Engineer: The target is a rhodanese domain-containing protein from Pezizomycotina.

Target sequence: MSASEQQPWYAAYPQPVTEAVYLPRSTVLEWFSSEDKIPGKHFVLVDLRRYDHEGGTIKTSINLPAQSMHPSIPTLYTLFLSAGVSTIVFYCGSSQGRGARAASWMQDYINEKGDKNMKSYALEWGIKGWVKEGGKLLEMIDGYEEEVWKKFA

Starting minibinder: DEEEEEIEIAQQQIKIVERFIRILMANGPNSEGGKISLKKLRKLLIKLMKQLERMIKEEEDFDD

In silico complex, binder last:
């Protein structure tokens, strides 16, 4: 616990090789109205925020704190493969740090397995971008708490 | 401690598998493919729970 005060949490793990690929929120939003894209069967959203999902989480997200992500990659791969998932989208607040790193780590593993169907992405601008866009996107947040997000407006 | 950290990670893995099963049941179509996926995921959950149980038991036995 105290050892990480001087080092970033990811220092214990290898640097990712694959550069992160981003998906815009509009693409992900479209999936929720598509009969061909079903959460948990075709795509999965992974919320990487550390301690809790203050302000809510995008509907159908699973929560896996970024600090636990790298050791969990083989389990995540097995889980998603068994369910037939081909599209994984990682996010955090802005997806410029944790989201991008997680997406790259997962894609490295996918590549090492020789899997050409599964793809790992980061959600561009994260959940902060999602909430800032507003409108229909807010309807897709489970446990939405407006007062939490006012601090970032 | 490294053993406690590994146990916590295993607990998180169980939690995400349980959550994922609930997502699939709530939001996926009722299809033969979906039913097969759920059977596979439940087997994975059992494996992870047995692995966690073994890790805890080994930690207890290691302390003399």
């Amino acid at each position: 616990m105290s050892a990480s005060e001087q080092q970033p949490w990811y220092a214990a793990y290898p640097q990712p090789v694959t550069e992160a690929v981003y998906l815009p929120r509009s693409t992900v939003l479209e999936w929720f109205s598509s009969e061909d894209k079903i959460p948990g069967k075709h795509f999965v959203l992974v919320d990487l925020r550390r301690y809790d999902h203050e302000g809510g989480t995008i509907k159908t997200s699973i929560n896996l704190p970024a600090q636990s992500m790298h050791p969990s990659i083989p389990t995540l791969y097995t889980l998603f493969l068994s369910a037939g998932v081909s599209t994984i989208v990682f996010y955090c607040g802005s997806s410029q740090g944790r989201g991008a790193r997680a997406a790259s780590w997962m894609q490295d593993y996918i590549n090492e397995k020789g899997d050409k169907n599964m793809k790992s992405y980061a959600l561009e601008w994260g959940i902060k971008g999602w909430v800032k866009e507003g409108g229909k996107l807010l309807e897709m947040i489970d446990g939405y708490e407006e007062e939490v997000w006012k601090k970032f407006a | 401690d490294e053993e406690e950290e590994e146990i916590e990670i295993a607990q998180q893995q169980i939690k995400i598998v349980e959550r994922f099963i609930r997502i699939l049941m709530a939001n996926g179509p009722n299809s033969e493919g979906g039913k097969i996926s759920l059977k596979k995921l439940r087997k994975l959950l059992i494996k992870l729970m047995k692995q966690l149980e073994r890790m805890i038991k080994e930690e207890e036995d290691f302390d003399d």

Analyst: Every structure and every effect on binding here is a computed prediction, not a measurement.

Engineer: Does the replacement I23H weaken or strengthen predicted binding?

Analyst: It weakens it in the prediction, so the starting design remains the parent. I23, in the binder's first helix, rests against target P39, while the histidine variant cannot be placed with confidence. A polar ring probably suits proline's hydrocarbon surface less well.

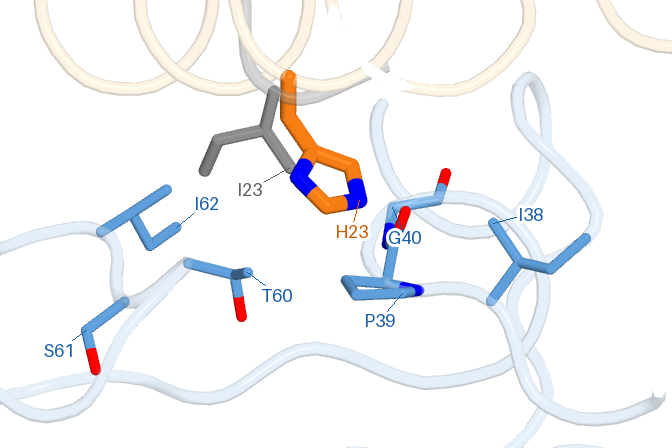
I23H overlaid on the parent's pose near target P39, T60 and I62, with the old side chain gray, the new one orange and target residues blue. Only one of the repeated predictions is pictured each time, with dashes for its possible hydrogen bonds; the text follows the consensus of the predictions, so the two can differ.

Engineer: My colleague expects I23V to bind more poorly than the parent. Do the predictions agree?

Analyst: Yes, predicted binding falls, and the parent stays. Valine keeps isoleucine's branched, nonpolar character, yet the pose becomes uncertain. Being a carbon shorter, it may not reach target P39 as well.

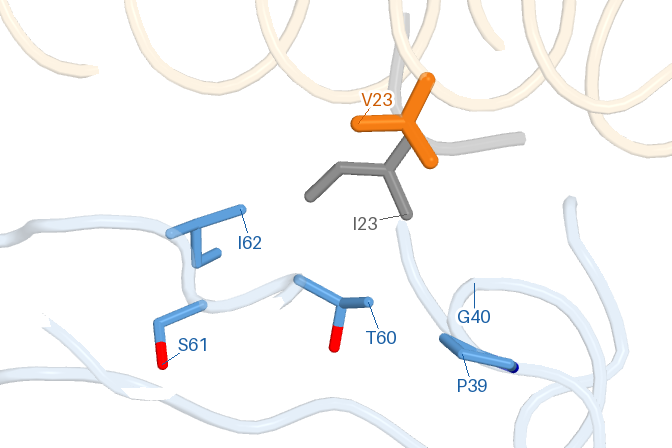
I23V overlaid on the parent's pose near target P39, T60 and I62.

Engineer: Can you tell me whether I16T improves or worsens modelled binding?

Analyst: It worsens modelled binding and is set aside. I16, in the first helix, lies against target L64 and L76. With threonine no reliable pose emerges, perhaps because its hydroxyl would face leucines that offer no hydrogen bond.

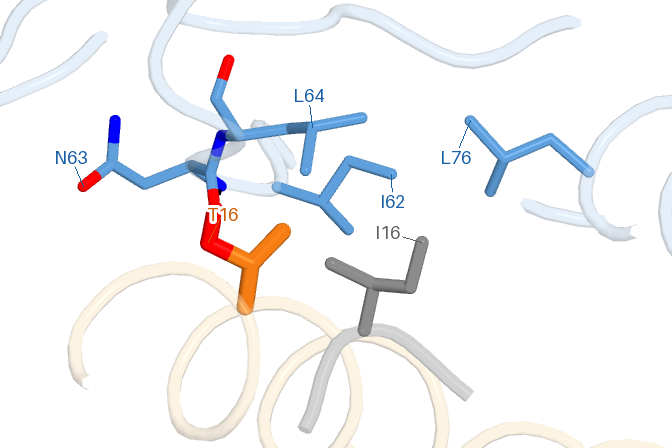
I16T beside target I62, L64 and L76.

Engineer: Would you keep D1S or drop it?

Analyst: Keep it; predicted binding improves, and this becomes the parent. Neither aspartate nor serine at the binder's N-terminus touches the target consistently. The replacement removes a negative charge from a very acidic stretch, but the contacts don't explain the gain.

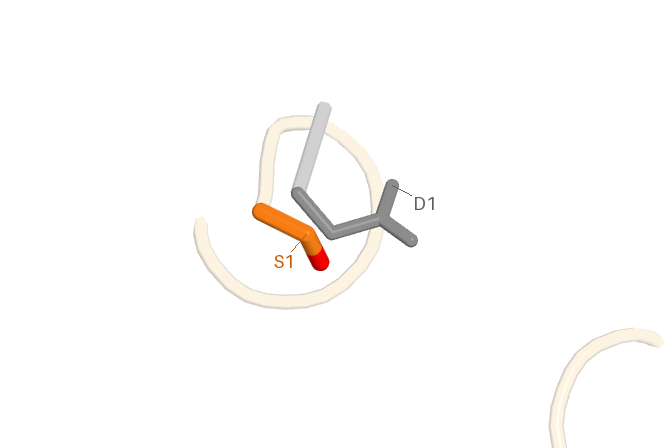
D1S, with no target residue close enough to be drawn.

Engineer: After F20W, how well is the binder expected to bind?

Analyst: Far less well, by prediction, so F20 stays. From the first helix, it nestles among target G40, V44, L79, F80, A83 and V85. Tryptophan leaves the binder without a trustworthy position, which suggests its larger ring system overfills that hydrophobic pocket.

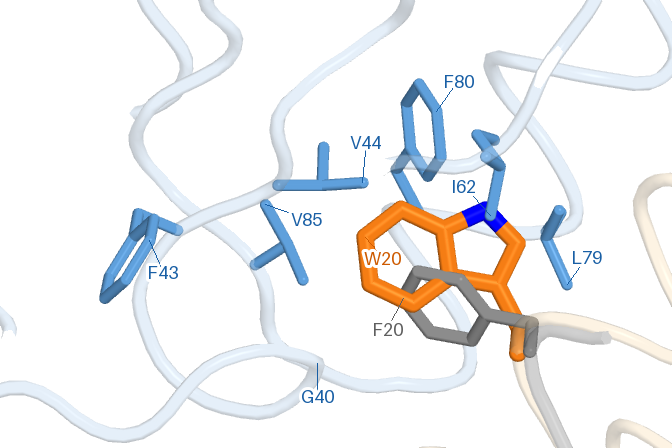
F20W overlaid on the parent's pose among target G40, V44, L79, F80 and V85.

Engineer: I'm curious whether I9E with S37Y leaves the target bound more firmly in the model.

Analyst: No, much less firmly in the model, and both are discarded. I9, early in the first helix, touches target S68 and P71. S37, in the binder's loop, hydrogen-bonds to the backbone of target S82 and touches A83. The variant has no dependable pose. Charge against the proline or bulk in the loop could be responsible, but the pair doesn't separate them.

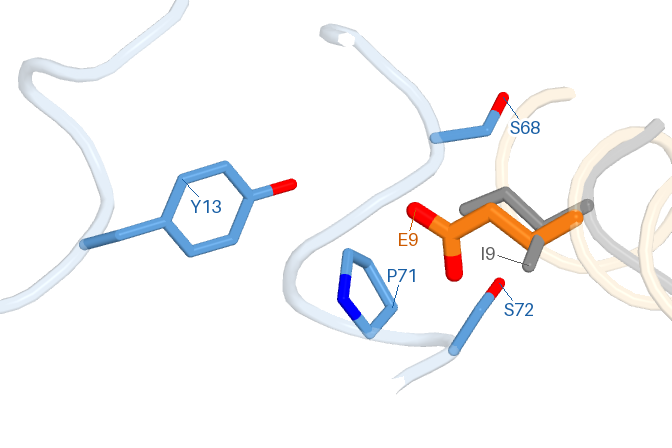
I9E overlaid on the parent's pose near target S68, P71 and S72.

Engineer: Do I23Y and L48Y together weaken or strengthen predicted binding?

Analyst: They are predicted to weaken it, leaving the parent unchanged. I23 meets target P39 and T60, while L48, in the second helix, only grazes target T75. With both tyrosines the docking is uncertain. Position 23 has already resisted change, but either ring might fit badly.

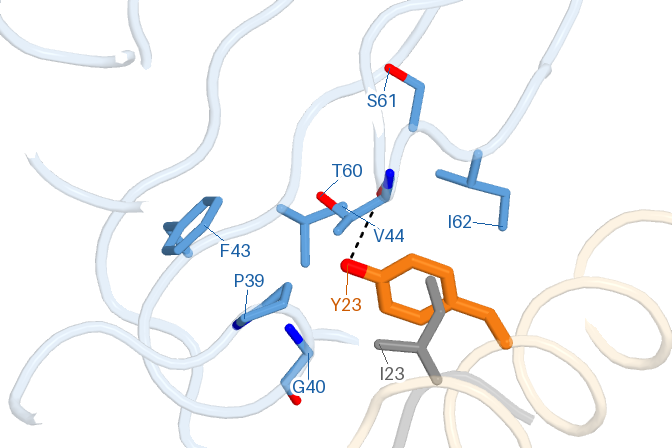
I23Y beside target P39, G40, T60 and I62.

Engineer: Is it true, as my colleague thinks, that N27E is predicted to bind more poorly than the parent?

Analyst: Yes, the predicted loss is large, so we retain N27. It sits at the end of the first helix, against target I38. Glutamate gives no convincing complex. Its length and charge may be unwelcome there, or asparagine may help the helix turn into the loop.

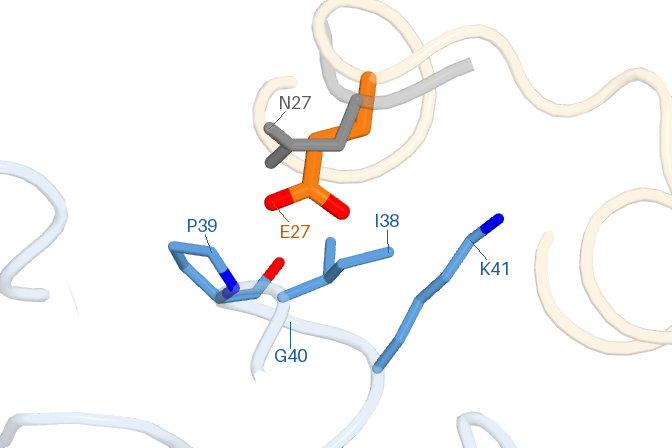
N27E overlaid on the parent's pose near target I38, P39 and K41.

Engineer: Does L41Q with L44V improve or worsen modelled binding?

Analyst: Neither; the pair looks neutral in the prediction and isn't carried forward. Both positions are in the second helix. Q41 keeps leucine's contact with target L79 and adds hydrogen bonds to that residue's backbone and to target S82. V44 still touches target L79 but gives up T78.

Elsewhere, binder Q13 loses contact with target T75, and binder L24 and G28 lose their packing and backbone hydrogen bond, respectively, with target K41. The gains and losses may cancel.

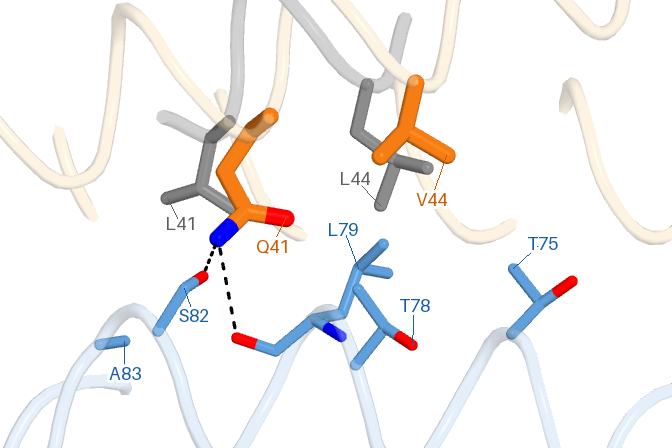
L41Q and L44V beside target T78, L79 and S82.

Engineer: Would you keep or drop the variant with I9V and I16V?

Analyst: Keep it as the new parent, since computed binding improves. V9 retains the contacts with target S68 and P71. V16 still meets target L64 but trades L76 for I62. Binder F20 also reaches target I62, while binder K40 loses touch with target S82.

The smaller side chains may let the first helix settle differently, though neither can take the credit alone. Valine is about threonine's size, which supports the idea that polarity was the trouble with I16T.

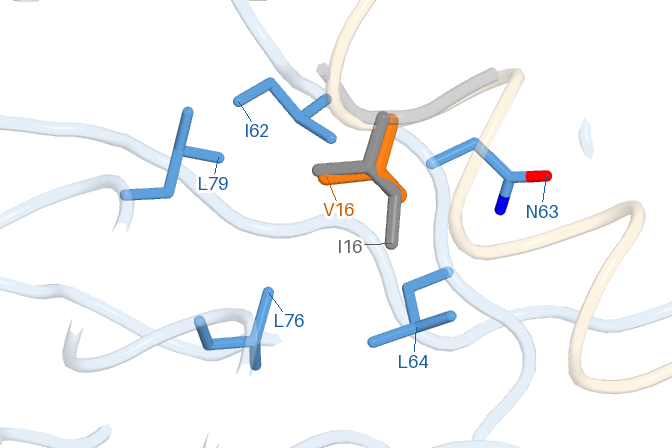
I16V beside target I62, L64 and L76.

Engineer: How well should the binder bind after N27V?

Analyst: It is predicted to bind far less well, so the parent stands. N27 now touches target I38 and P39, and although valine might seem suited to those nonpolar neighbours, the pose becomes unreliable. With glutamate also disfavored, I suspect asparagine's shape or backbone preferences matter at this helix end.

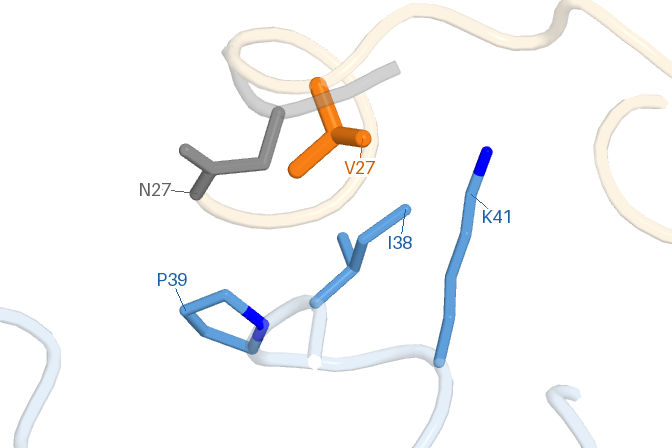
N27V overlaid on the parent's pose near target I38, P39 and K41.

Engineer: Does V16L leave the target bound more firmly than the parent does, as modelled?

Analyst: No, modelled binding is much weaker, and V16 remains. Valine fits against target I62 and L64, whereas leucine yields no clear docking. Isoleucine has the same volume and was accommodated earlier, so the site seems to want a nonpolar side chain that branches next to the backbone.

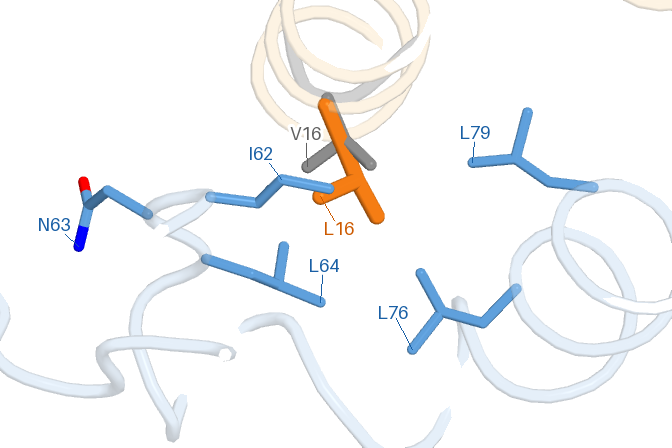
V16L overlaid on the parent's pose near target I62, L64 and L76.

Engineer: Does I23E strengthen or weaken predicted binding?

Analyst: It weakens predicted binding sharply and is rejected. In this parent, I23 covers target P39, T60 and I62. The glutamate variant has no assured placement, plausibly because it would bury a charge against a largely nonpolar patch.

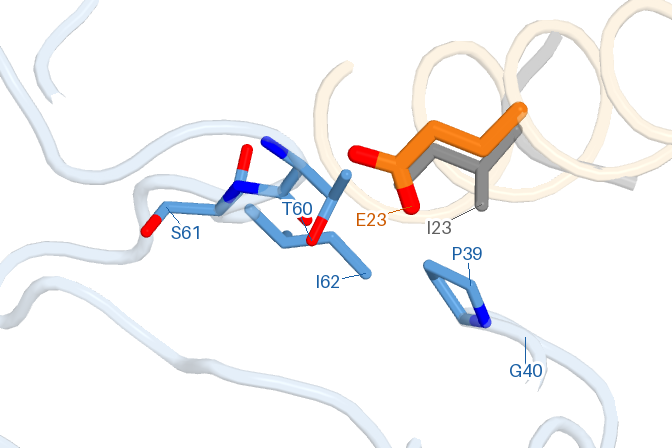
I23E overlaid on the parent's pose near target P39, T60 and I62.

Engineer: My colleague thinks L41Y will bind more poorly in the prediction. Is that so?

Analyst: Yes, much more poorly as predicted, so we stay with L41. It leans on target L79, and tyrosine leaves the pose in doubt. Glutamine was tolerated here alongside L44V, so a bulky, rigid ring is a likelier obstacle than polarity.

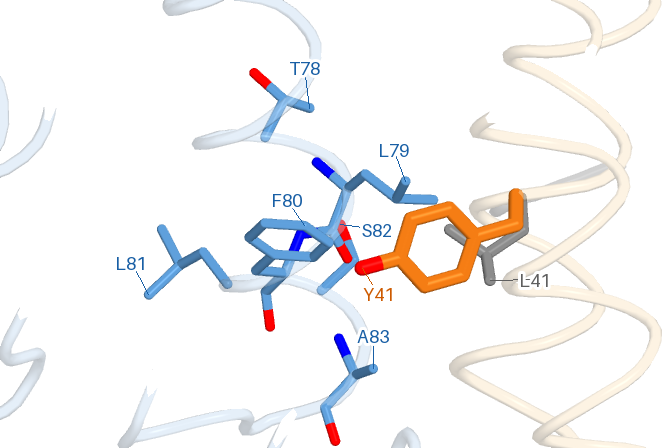
L41Y overlaid on the parent's pose near target L79, S82 and A83.

Engineer: Can you say whether S31M improves or worsens computed binding?

Analyst: It worsens computed binding greatly, and the parent is retained. S31 lies in the binder's loop with no persistent target contact, yet methionine gives no credible pose. The contacts offer no explanation, though a change in loop shape is conceivable.

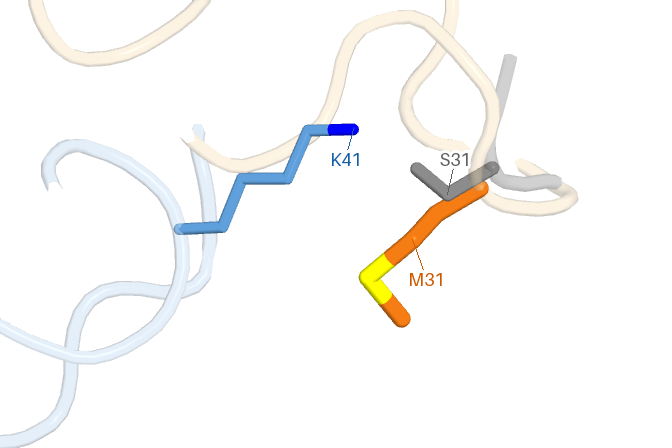
S31M overlaid on the parent's pose near target K41.

Engineer: Keep or drop L24A combined with L44N?

Analyst: Drop it; predicted binding suffers badly. L24, in the first helix, sits against target G40 and K41, and L44 against target L79. The variant doesn't settle into a confident position. Alanine shortens one nonpolar side chain and asparagine makes the other polar, so either or both could be at fault.

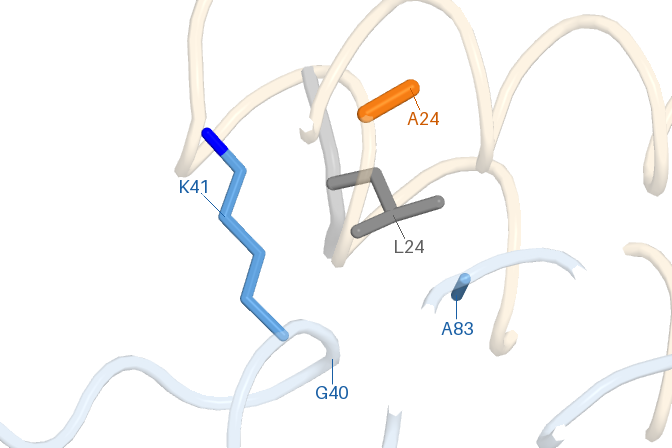
L24A overlaid on the parent's pose near target G40, K41 and A83.

Engineer: With L44I, how well is the binder expected to bind?

Analyst: Better than before, according to the prediction, making this the parent. Where leucine touched target L79, isoleucine touches T78. Binder K40 regains contact with target S82 and binder L48 meets target T75, while binder V16 loses target I62. Moving the side chain's branch point may seat the second helix more closely along the target's helix.

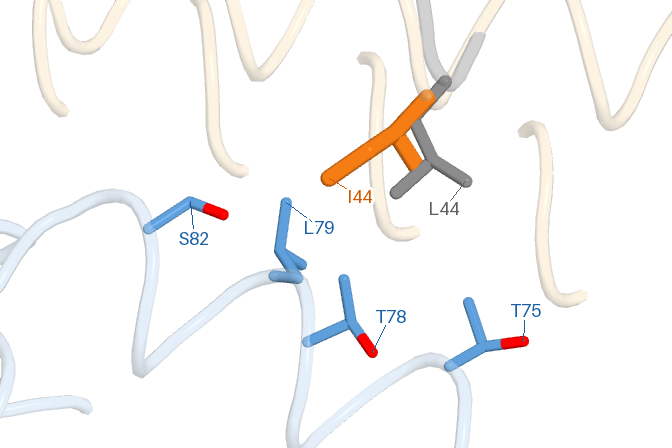
L44I beside target T75, T78, L79 and S82.

Engineer: I'm curious whether F20I gives a firmer predicted hold on the target.

Analyst: No, the predicted hold is far weaker, so phenylalanine is kept. Its ring fills the pocket lined by target G40, V44, L79, F80, A83 and V85, and isoleucine produces no secure pose. Taken with tryptophan, this suggests that being hydrophobic isn't enough without a matching size and shape.

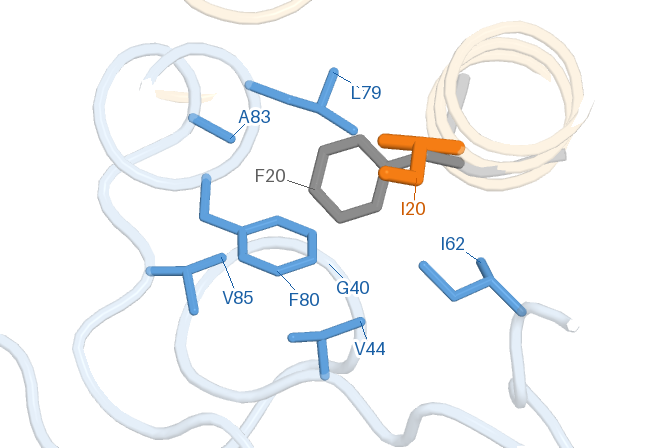
F20I overlaid on the parent's pose among target V44, L79, F80, A83 and V85.

Engineer: Does K40P weaken or strengthen modelled binding?

Analyst: It strengthens modelled binding and becomes the parent. K40, early in the second helix, lies against target S82, which proline only brushes. Binder L41 gains contact with target S82, binder I36 meets target K41, and binder Q12 switches from packing to hydrogen bonding with target S68. Hydrogen bonds from binder Q13 to target T75 and from binder S37 to the target's S82 backbone disappear.

Proline is often comfortable in a helix's first turn, so it may help by shaping the binder's backbone.

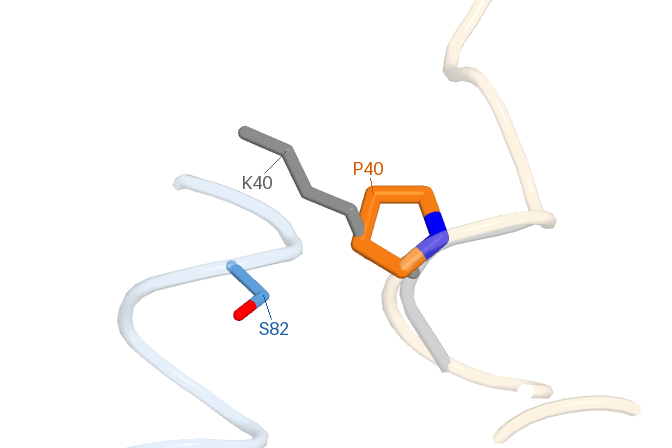
K40P beside target S82.

Engineer: Which design comes out best overall?

Analyst: The one carrying D1S, I9V, I16V, L44I and K40P. It is predicted to bind far better than the starting design, with a confidently modelled interface.

Final sequence: SEEEEEIEVAQQQIKVVERFIRILMANGPNSEGGKISLKPLRKILIKLMKQLERMIKEEEDFDD

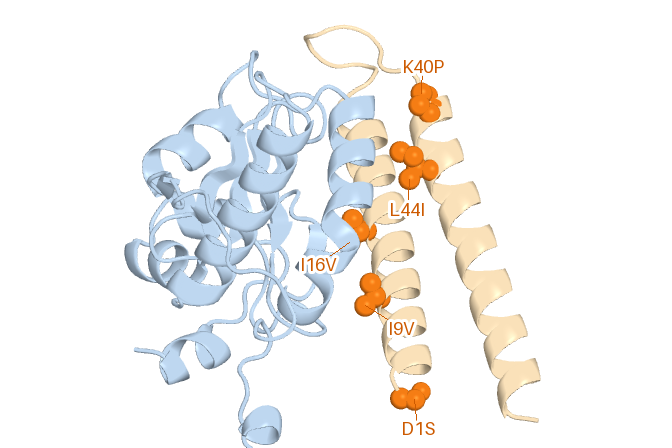
The final complex, with the target pale blue, the binder pale orange and side chains that differ from the start as orange spheres.

Engineer: What does this target want from a binder?

Analyst: The predictions favor a closely fitted nonpolar face on the first helix. Binder F20 fills the pocket around target V44, L79 and F80, with I23 against target P39 and T60, and L24 against target G40 and K41. Valines at 9 and 16, favored as a pair, meet target P71 and L64 respectively. Around them, binder Q12, Q13 and R19 hydrogen-bond to target S68, S72 and the S61 backbone, though these positions were never varied.

The predictions also favor asparagine at 27 and serine at 31, along with loop backbone hydrogen bonds from binder E32 and G34 to target K41. In the second helix they prefer proline at 40, a nonaromatic side chain such as leucine at 41, and isoleucine at 44 against target T78 and L79.

They advise against resizing the side chain at 20, shortening 23 or making it polar, and placing threonine or leucine at 16 or tyrosine at 41. Even a conservative replacement can matter here, because the modelled interface appears to depend on shape as much as on hydrophobicity.